Designing an antibody against the Trp operon repressor

A glutamine stands out from one helix of the target, cradled by the starting antibody's light chain. That target is the Trp operon repressor from Gammaproteobacteria, or possibly one domain of it, and the binder is an antibody Fv. Every structure and outcome described here comes from computation, and none has been measured.

Target sequence: MSTDPYRSLSNHLASCDDSVDIDMLLSALLTDKEQFEIANRIRIFDLLERGVTQREISEQLGVGIATVSRGAKAMQIHDVSALLATHRQEA

Starting design: VH: QVQLQQSGADLVRPGASVKLSCTASGFTITSYEIHWVKQRPEQGLEWIGRIYPGDGNTKYAPKFQDKATLTADTSSNTAYLQLSSLTSEDTAVYYCGRINKDGSWGQGTTLTVSS VL: DIVMTQSQKLMSTSVGDRVSITCKASQIVNNSVAWYQQKPGQSPKPLIYLASTRQTGVPDRFTGSGSGTDFTLTINNVQSDDLADYFCLQHYSYPLTFGAGTKLELK

Predicted complex (target, then binder):
């Protein structure tokens, strides 16, 4: 068994089969502000996929342009298509 | 595969209006901005505007604010560009398209405005 | 409006060459730049978005680089099929604006 705390988190999340349990875990690990920032990262991904300009995303979400730019770079590095598919299905 | 099929070439008289269509396949237009671009041989590419058919929101380049109207019919998965008060300056090829990932452009619609 | 300047209007090249096409924005646009290829009688073909990400199916001899205001499309090992017009586009802020284009032709 790995003793890396971040790997422990990943392994535990992979064993969860109930979103309520995951939500409770995230509430223990993250502040309300941190949870809001994660949600905003997903909103940024969705708007970028839609084709919205970075400046317009900044204005719509009320976040700094640097935050939008970091989201755009994250989409270039990481494949977020499965996350966006889940998000768009539930909307 | 993402595809955009545009309406055929049109020949119209000055002062008339025309409505150009752009039908999407391989994706649902309510999920993406649909952009419109004008091209004249020596003028290059000019962005006209875009529509987000999910909520009907539009943005226009200032030059086209009083010339172009963007609409969409979500049931037919089709976006429209209406051009009004046509002059010879409106003679061009018009493209619809998506930008960013899976970017794609229609084949273009040639509009000729001639007296 | 953000002005996108392609200072090279025409570039002559030979098959097998490496060419670099530049585009300069009048203000910072982060990485919000795309590149398009257009052949006579055809619609623009997307090559690159977000400055450096290739569209699906675009050969890896096409590379995009730059951020901020200075952007470059590099074509390695130019082939005859690459002879076309090339345009940059900024999608940082509305209205979106294109460069005037760079024509790549054979010597």
């Amino acid at each position: 068994m790995s003793t890396d705390p971040y790997r422990s988190l990943s392994n535990h999340l992979a064993s969860c089969d109930d979103s309520v349990d995951i939500d409770m875990l995230l509430s223990a690990l993250l502040t309300d502000k941190e949870q809001f920032e994660i949600a905003n990262r997903i909103r940024i991904f969705d708007l970028l996929e839609r084709g919205v300009t970075q400046r317009e995303i900044s204005e719509q979400l009320g976040v700094g342009i640097a935050t939008v730019s970091r989201g755009a770079k994250a989409m270039q590095i990481h494949d977020v298509s499965a996350l966006l598919a889940t998000h768009r299905q539930e909307a | 595969q993402v595809q955009l099929q545009q309406s055929g070439a049109d020949l119209v008289r000055p002062g008339a209006s025309v409505k150009l269509s752009c039908t999407a396949s391989g994706f649902t237009i309510t999920s993406y901005e649909i952009h419109w671009v004008k091209q004249r041989p020596e003028q290059g590419l000019e962005w006209i505007g875009r529509i987000y058919p999910g909520d009907g929101n539009t943005k226009y380049a200032p030059k086209f604010q009083d010339k172009a109207t963007l609409t969409a019919d979500t049931s037919s998965n089709t976006a429209y560009l209406q051009l009004s008060s046509l002059t010879s300056e409106d003679t061009a090829v018009y493209y619809c398209g998506r930008i960013n990932k899976d970017g794609s452009w229609g084949q273009g619609t040639t509009l000729t405005v001639s007296s | 409006d953000i002005v996108m300047t392609q200072s090279q209007k025409l570039m002559s090249t030979s098959v097998g060459d490496r060419v670099s096409i530049t585009c300069k924005a009048s203000q910072i646009v982060n990485n919000s730049v795309a590149w398009y290829q257009q052949k006579p009688g055809q619609s623009p073909k997307p090559l690159i978005y977000l400055a450096s990400t290739r569209q699906t199916g675009v050969p890896d001899r096409f590379t995009g680089s730059g951020s901020g205001t200075d952007f470059t499309l590099t074509i390695n090992n130019v082939q005859s099929d690459d002879l076309a017009d090339y345009f940059c586009l900024q999608h940082y802020s509305y209205p979106l604006t294109f460069g005037a284009g760079t024509k790549l032709e054979l010597k």

Residues are numbered sequentially along each chain, not by an antibody scheme. Binder residues are marked heavy or light.

At the start, heavy Tyr32, Glu33 and Tyr52 cover target Glu49 to Val52, where a helix runs into a loop, and heavy Lys59 forms a salt bridge with target Glu56. The light chain's CDR-L1 and CDR-L2 loops offer hydrogen bonds to target Gln54 and Gln76, while CDR-L3 lies along target Thr53 to Glu56. Each variant is built on the running best and compared with it.

Q: What do light Asn30→Gly and light Ser93→Gly do?

A: They are expected to reduce affinity, so the starting design stays. Light Asn30 gives up its hydrogen bond to target Gln54, and light Gly93 only grazes target Thr53 and Arg55, whereas the serine rested against that arginine. Glycine has no side chain, and either loss may contribute.

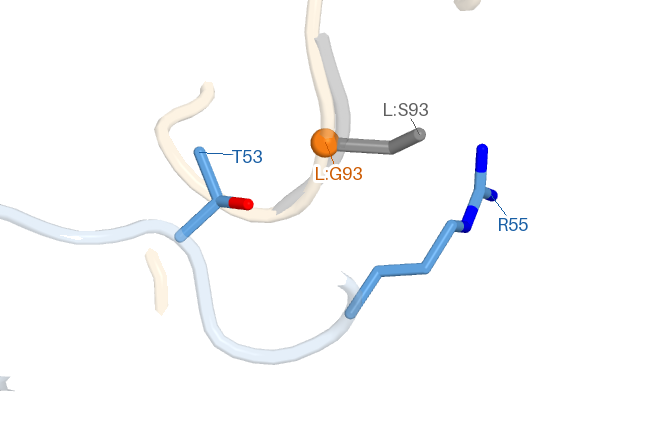
Light Ser93→Gly beside target Thr53 and Arg55, with the old side chain in gray, the new in orange and target residues in blue. Here and below, any dashes link polar atoms that lie close in one sampled model; some don't hold up in repeat predictions, and the text doesn't count them.

Q: How do heavy Tyr52→Leu and light Tyr94→Trp fare?

A: The pair is predicted to be strongly deleterious and is dropped. Heavy Tyr52 lay against target Arg50 and hydrogen-bonded to it, while light Tyr94 covered target Thr53 and Glu56. The variant cannot be placed reliably on the target, so its contacts are unknown.

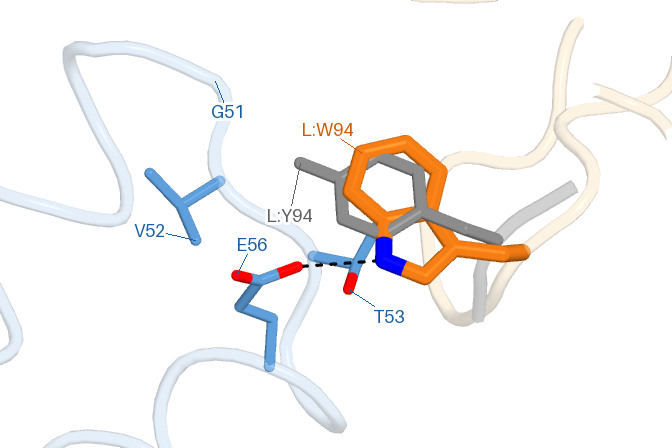
Light Tyr94→Trp with target Gly51, Val52, Thr53 and Glu56.

Q: What follows from heavy Glu33→Asp, His35→Thr and Lys101→Arg with light Leu50→Tyr?

A: This variant is predicted to bind more tightly and becomes the running best. Heavy Asp33 keeps the backbone hydrogen bond to target Arg50, but trades contact with target Gly51 and Val52 for packing and a salt bridge with that arginine. Heavy Arg101 forms a salt bridge with target Glu49, which the lysine hardly reached. Light Tyr50 retains the contacts with target Gln76 and adds a hydrogen bond to the backbone of target Leu48. Heavy Thr35 loses only a faint touch on target Gly51.

Elsewhere, the backbone of heavy Ser31 bonds to target Arg88, and heavy Arg50 comes near the like-charged target Arg50. The new salt bridges plausibly help, though no single mutation can take the credit.

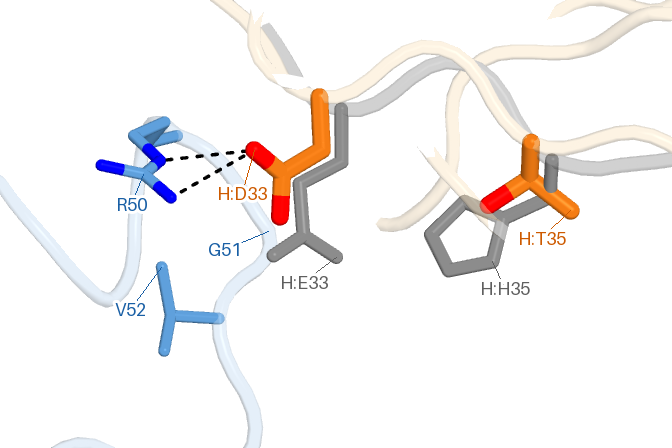
Heavy Glu33→Asp and His35→Thr with target Arg50, Gly51 and Val52.

Q: What about heavy Tyr32→Met and Ile99→His?

A: The predicted effect is negative, and neither is kept. In the running best, heavy Tyr32 hydrogen-bonds to target Glu49 and Arg88 and lies against target Glu49 and Arg50. Methionine, lacking the ring and hydroxyl, retains only the contact with target Arg50. Heavy His99 skims target Gly51 as isoleucine did. Heavy Asn100 shifts its hydrogen bond from the backbone of target Leu48 to that of Glu49, and heavy Asp102 approaches the same glutamate, possibly adding repulsion.

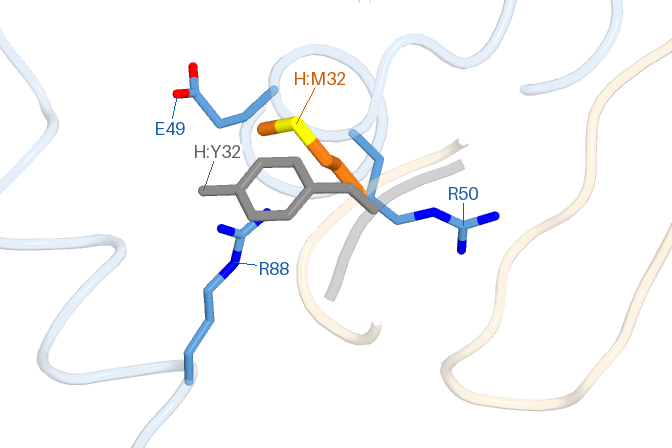
Heavy Tyr32→Met with target Glu49, Arg50 and Arg88.

Q: What comes of heavy Asp33→Pro with light Tyr92→Val, Ser93→Ala and Tyr94→Ile?

A: The set is expected to reduce affinity greatly and is discarded. No dependable complex emerges. Heavy Asp33 had paired with target Arg50, light Tyr92 and Tyr94 had covered target Thr53 to Glu56 and Ile65, and light Ser93 made little contact. Proline lacks both the charge and a backbone NH, and the branched replacements offer less surface than rings, so several causes are possible.

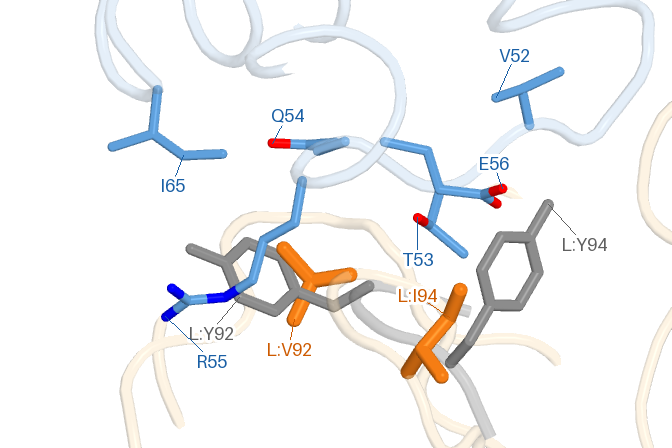
Light Tyr92→Val and Tyr94→Ile with target Val52 to Glu56 and Ile65.

Q: How do heavy Arg50→Asn and Tyr52→Phe combine with light Asn31→Thr and Tyr92→Lys?

A: They are predicted to be very harmful, leaving the running best unchanged. The binding geometry is uncertain. The heavy mutations remove a like charge near target Arg50 and keep a ring beside it. However, light Asn31 had bonded to target Gln54 and Gln76, and light Lys92 would bring positive charge toward target Arg55, which may outweigh any relief.

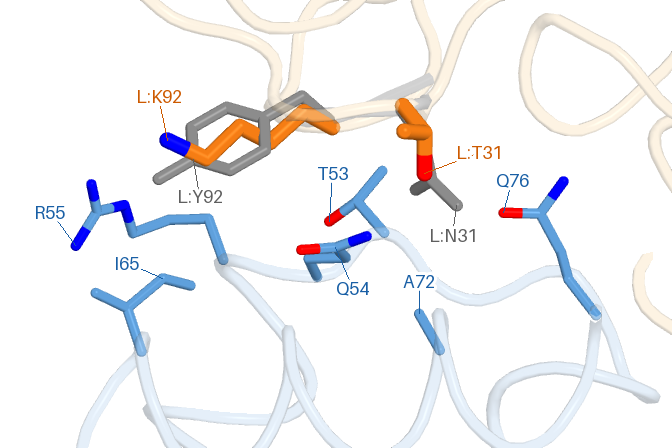
Light Tyr92→Lys and Asn31→Thr, laid onto the earlier design's pose, with target Gln54, Arg55, Ile65 and Gln76.

Q: What happens with heavy Ser31→Arg and light Ser32→Ala, Tyr50→Glu and Ser93→Gly?

A: The combination is predicted to be neutral and is not adopted. Heavy Arg31 lies against target Arg88 and bonds to its backbone, at the price of neighbouring positive charges. Light Ala32 loses the hydrogen bond to target Gln54. Light Glu50 lets go of target Leu48 but holds target Gln76, and light position 93 remains marginal. Gains and losses may cancel, or each may be small.

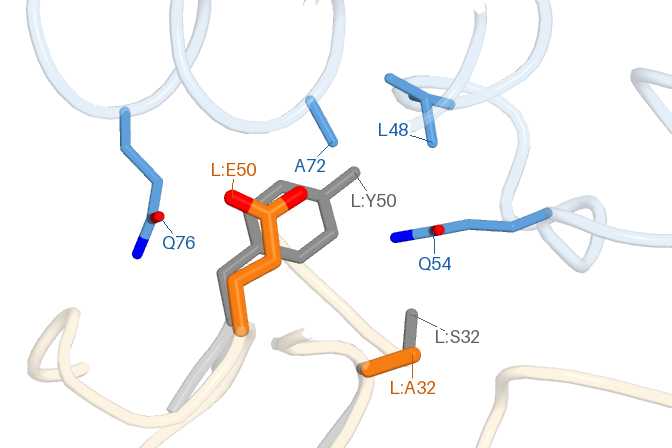
Light Tyr50→Glu and Ser32→Ala with target Leu48, Gln54, Ala72 and Gln76.

Q: What do light Tyr50→Gly and Tyr92→Phe do?

A: They are expected to enhance affinity, and both join the running best. Light Gly50 gives up the tyrosine's side-chain contacts but keeps the backbone hydrogen bond to target Gln76. Light Phe92 loses the hydroxyl's bond to target Arg55, yet still rests on target Gln54, Arg55 and Ile65. Its backbone stays paired with target Gln54 and Arg55 and gains a bond to target Thr53.

Meanwhile, heavy Arg101 gains packing against target Met75 and a hydrogen bond to target Ser81. Heavy Asn100 moves from the backbone of target Leu48 to that of Glu49, and light Ser52 releases target Gln76. The smaller residues may let the interface settle differently, but their effects cannot be separated.

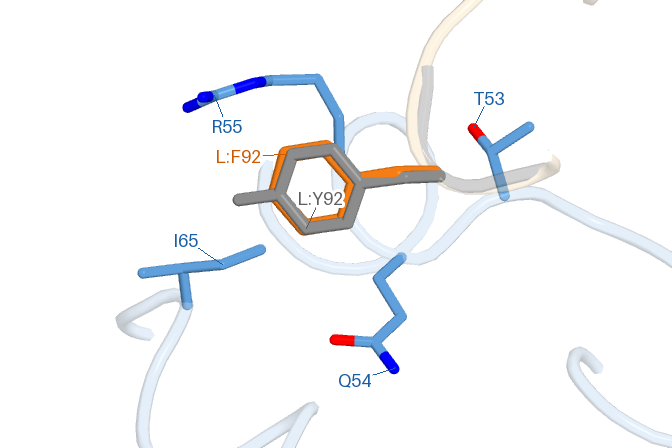
Light Tyr92→Phe with target Thr53, Gln54, Arg55 and Ile65.

Q: What about heavy Ser31→Trp, Asp33→Gln and Asn100→Trp with light Tyr49→Asn?

A: This variant is predicted to bind much more weakly and is set aside. Its placement is unreliable. The heavy residues had bonded to target Arg88, Arg50 and Glu49 respectively, while light Tyr49, in the framework, only brushed the target. Lost charge pairing or crowding by tryptophan could be responsible.

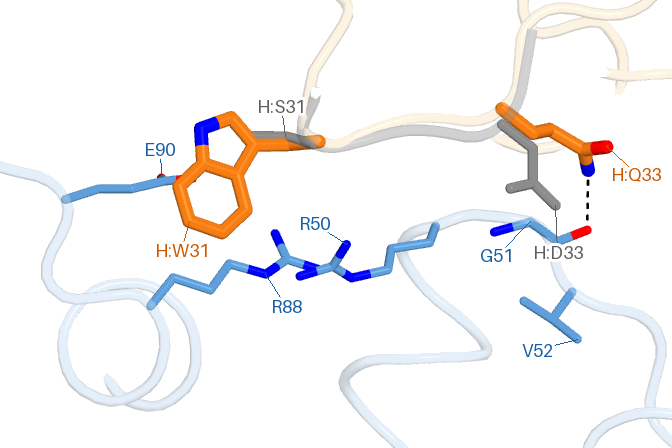
Heavy Asp33→Gln and Ser31→Trp with target Arg50, Gly51, Val52, Arg88 and Glu90.

Q: How do light Thr53→Asp and Phe92→Asp fare?

A: They are predicted to be deleterious and are not retained. Light Asp92 gains a salt bridge with target Arg55, but loses the ring's packing and the backbone bond to target Gln54. Light Asp53 touches target Gln76 without the former hydrogen bond, and light Asn30 releases target Gln54. The new charge pair apparently cannot repay these losses.

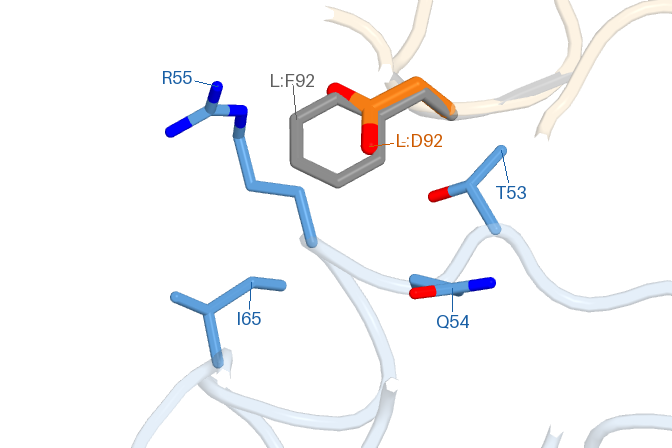
Light Phe92→Asp with target Thr53, Gln54, Arg55 and Ile65.

Q: What results from light Asn31→Tyr, Phe92→Tyr, Tyr94→Phe and Leu96→Arg?

A: The predicted effect is strongly negative, so the running best stands. There is no trustworthy model of the new contacts. Light positions 92 and 94 stay aromatic, but the amide bridging target Gln54 and Gln76 is gone, and a long, charged side chain replaces a leucine that just reached target Thr53. Keeping both rings seems insufficient on its own.

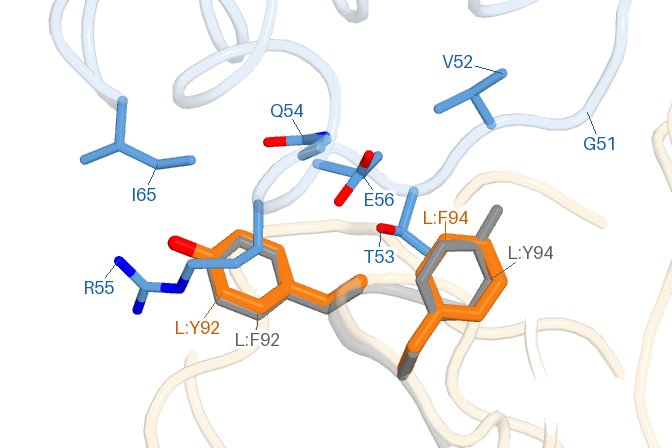
Light Phe92→Tyr and Tyr94→Phe, laid onto the earlier design's pose, with target Gly51 to Glu56 and Ile65.

Q: And light Asn30→Ser, Phe92→Tyr, Ser93→Gln and Tyr94→Ser?

A: These are expected to reduce affinity sharply and are dropped. Light Ser30 bonds to target Ser69 in place of Gln54. Light Tyr92 exchanges the bond to target Thr53 for one to target Arg55, against which light Gln93 still rests. Light Ser94 scarcely reaches target Thr53 and leaves target Glu56, whose salt bridge switches from heavy Lys59 to heavy Arg50. Losing the ring at light position 94 is one plausible cost.

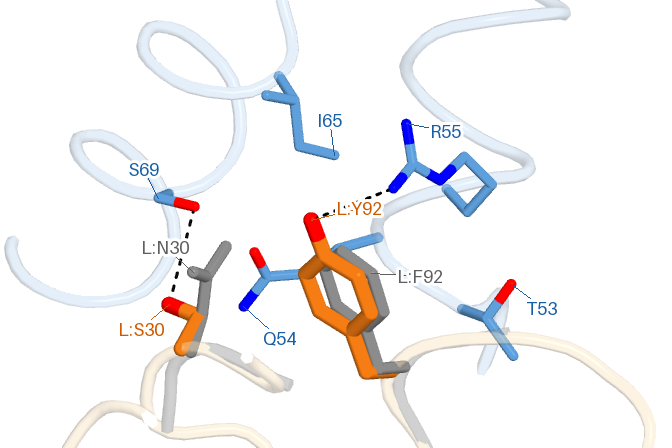
Light Phe92→Tyr and Asn30→Ser with target Thr53, Gln54, Arg55, Ile65 and Ser69.

Q: What comes of heavy Ser31→Tyr, Asp33→Asn and Asn100→Leu with light Phe92→Asn?

A: The set is predicted to be highly deleterious and is rejected. The complex cannot be modelled with confidence. Heavy Asn33 lacks the charge that paired with target Arg50, the side chain of heavy Leu100 cannot bond to the backbone of target Glu49, and light Asn92 has no ring to offer target Ile65. Any of these might matter.

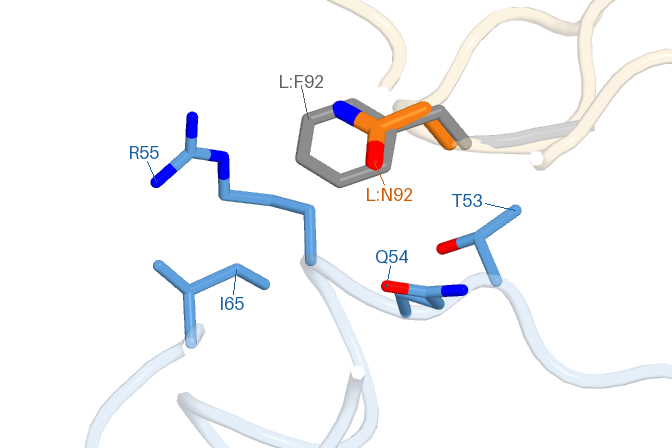
Light Phe92→Asn, laid onto the earlier design's pose, with target Thr53, Gln54, Arg55 and Ile65.

Q: How do heavy Asp33→Glu and Asn100→Glu combine with light Ser93→Arg and Leu96→His?

A: Much weaker binding is predicted, and none is kept. With no clear binding geometry, explanations are tentative. Heavy Glu100 could repel target Glu49, and light Arg93 could repel target Arg55. Heavy Glu33 keeps its charge but formed no salt bridge with target Arg50 in the starting design. Light Leu96 had little contact to lose.

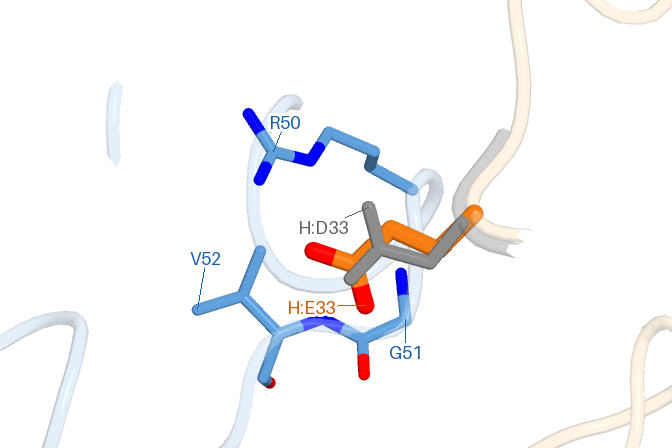
Heavy Asp33→Glu, laid onto the earlier design's pose, with target Arg50, Gly51 and Val52.

Q: What happens with heavy Asp33→Thr and light Tyr49→Ser, Phe92→Tyr and Tyr94→His?

A: They are predicted to be very harmful and go no further. Heavy Thr33 holds target Arg50 by the backbone alone. Light Tyr92 and His94 preserve their packing, though the former loses its bond to target Thr53, and light Ser49 stays peripheral. Heavy Tyr32 and Tyr52 gain contacts with target Arg50, but heavy Asn100 releases target Glu49, and target Glu56 again switches partners. The missing salt bridge to target Arg50 may be part of the cost.

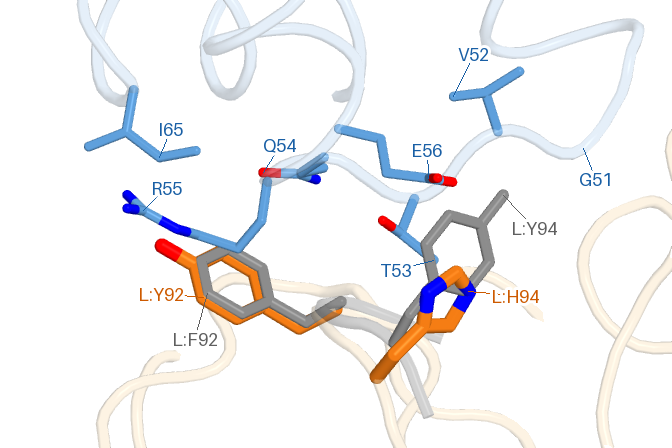
Light Phe92→Tyr and Tyr94→His with target Gly51 to Glu56 and Ile65.

Q: What do heavy Tyr32→Asp and light Ser93→Met do?

A: Their predicted effect is strongly negative, and the running best is unchanged. Heavy Asp32 forms a salt bridge with target Arg88 but abandons the ring's contact with target Glu49, and heavy Arg101 loses target Met75 and Ser81. Light Met93 lies against target Arg55 as serine did, which suggests, without proving, that the heavy mutation is the costly one.

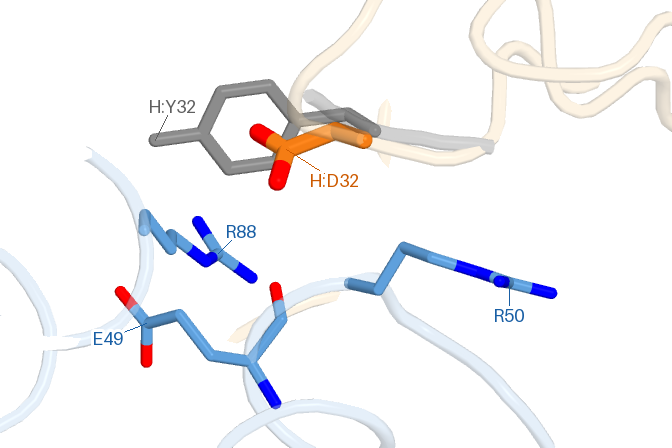
Heavy Tyr32→Asp with target Glu49, Arg50 and Arg88.

Q: What about heavy Tyr52→Glu and Arg101→Thr with light Thr53→His and Phe92→Tyr?

A: The variant is predicted to bind far more weakly and is discarded. Its position on the target is unresolved. A short, neutral threonine is unlikely to replace heavy Arg101 across target Glu49, Met75 and Ser81. The packing of heavy Tyr52 against target Arg50 and the bond from light Thr53 to target Gln76 are also at risk.

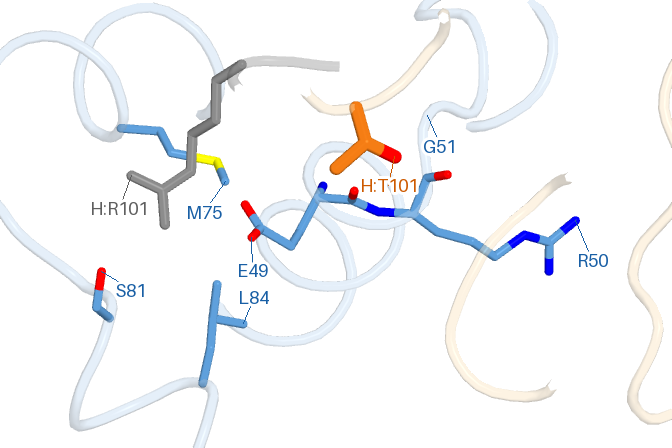
Heavy Arg101→Thr, laid onto the earlier design's pose, with target Glu49, Met75, Ser81 and Leu84.

The overall best design carries heavy Glu33→Asp, His35→Thr and Lys101→Arg, with light Leu50→Gly (by way of tyrosine) and Tyr92→Phe. It is predicted to bind much more tightly than the start, and its interface is modelled with confidence.

Final design: VH: QVQLQQSGADLVRPGASVKLSCTASGFTITSYDITWVKQRPEQGLEWIGRIYPGDGNTKYAPKFQDKATLTADTSSNTAYLQLSSLTSEDTAVYYCGRINRDGSWGQGTTLTVSS VL: DIVMTQSQKLMSTSVGDRVSITCKASQIVNNSVAWYQQKPGQSPKPLIYGASTRQTGVPDRFTGSGSGTDFTLTINNVQSDDLADYFCLQHFSYPLTFGAGTKLELK

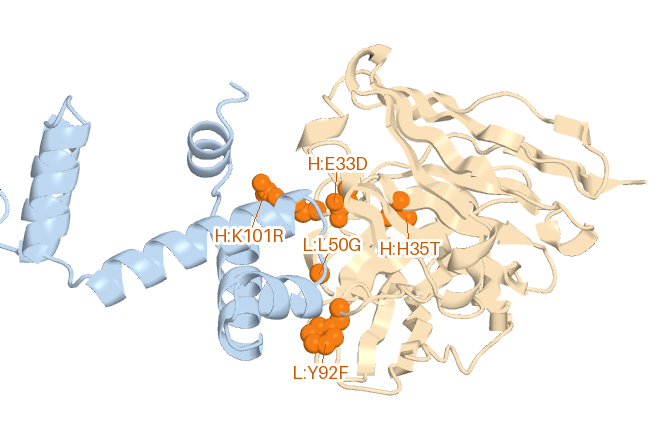
The whole final complex, with the target in pale blue, the binder in pale orange and side chains that differ from the start as orange spheres.

What this target wants has to be inferred, because every variant combines mutations. On the heavy chain, the predictions favor complementary charges: a short acid at position 33 for target Arg50, arginine at 101 for target Glu49, and lysine at 59 for target Glu56. They also favor keeping heavy Tyr32 and Tyr52 against target Glu49 and Arg50, and heavy Asn100 bonded to the target backbone.

On the light chain, they favor an aromatic ring at position 92, phenylalanine in the best design, over target Gln54, Arg55 and Ile65, and tyrosine at 94 over target Thr53 and Glu56. Small polar side chains at light positions 30, 31 and 53 suit target Gln54 and Gln76, while light position 50 bonds through its backbone and accepts varied residues. The predictions argue against removing the charge of heavy Asp33, replacing light Tyr94, or trading a well-packed ring for a new salt bridge.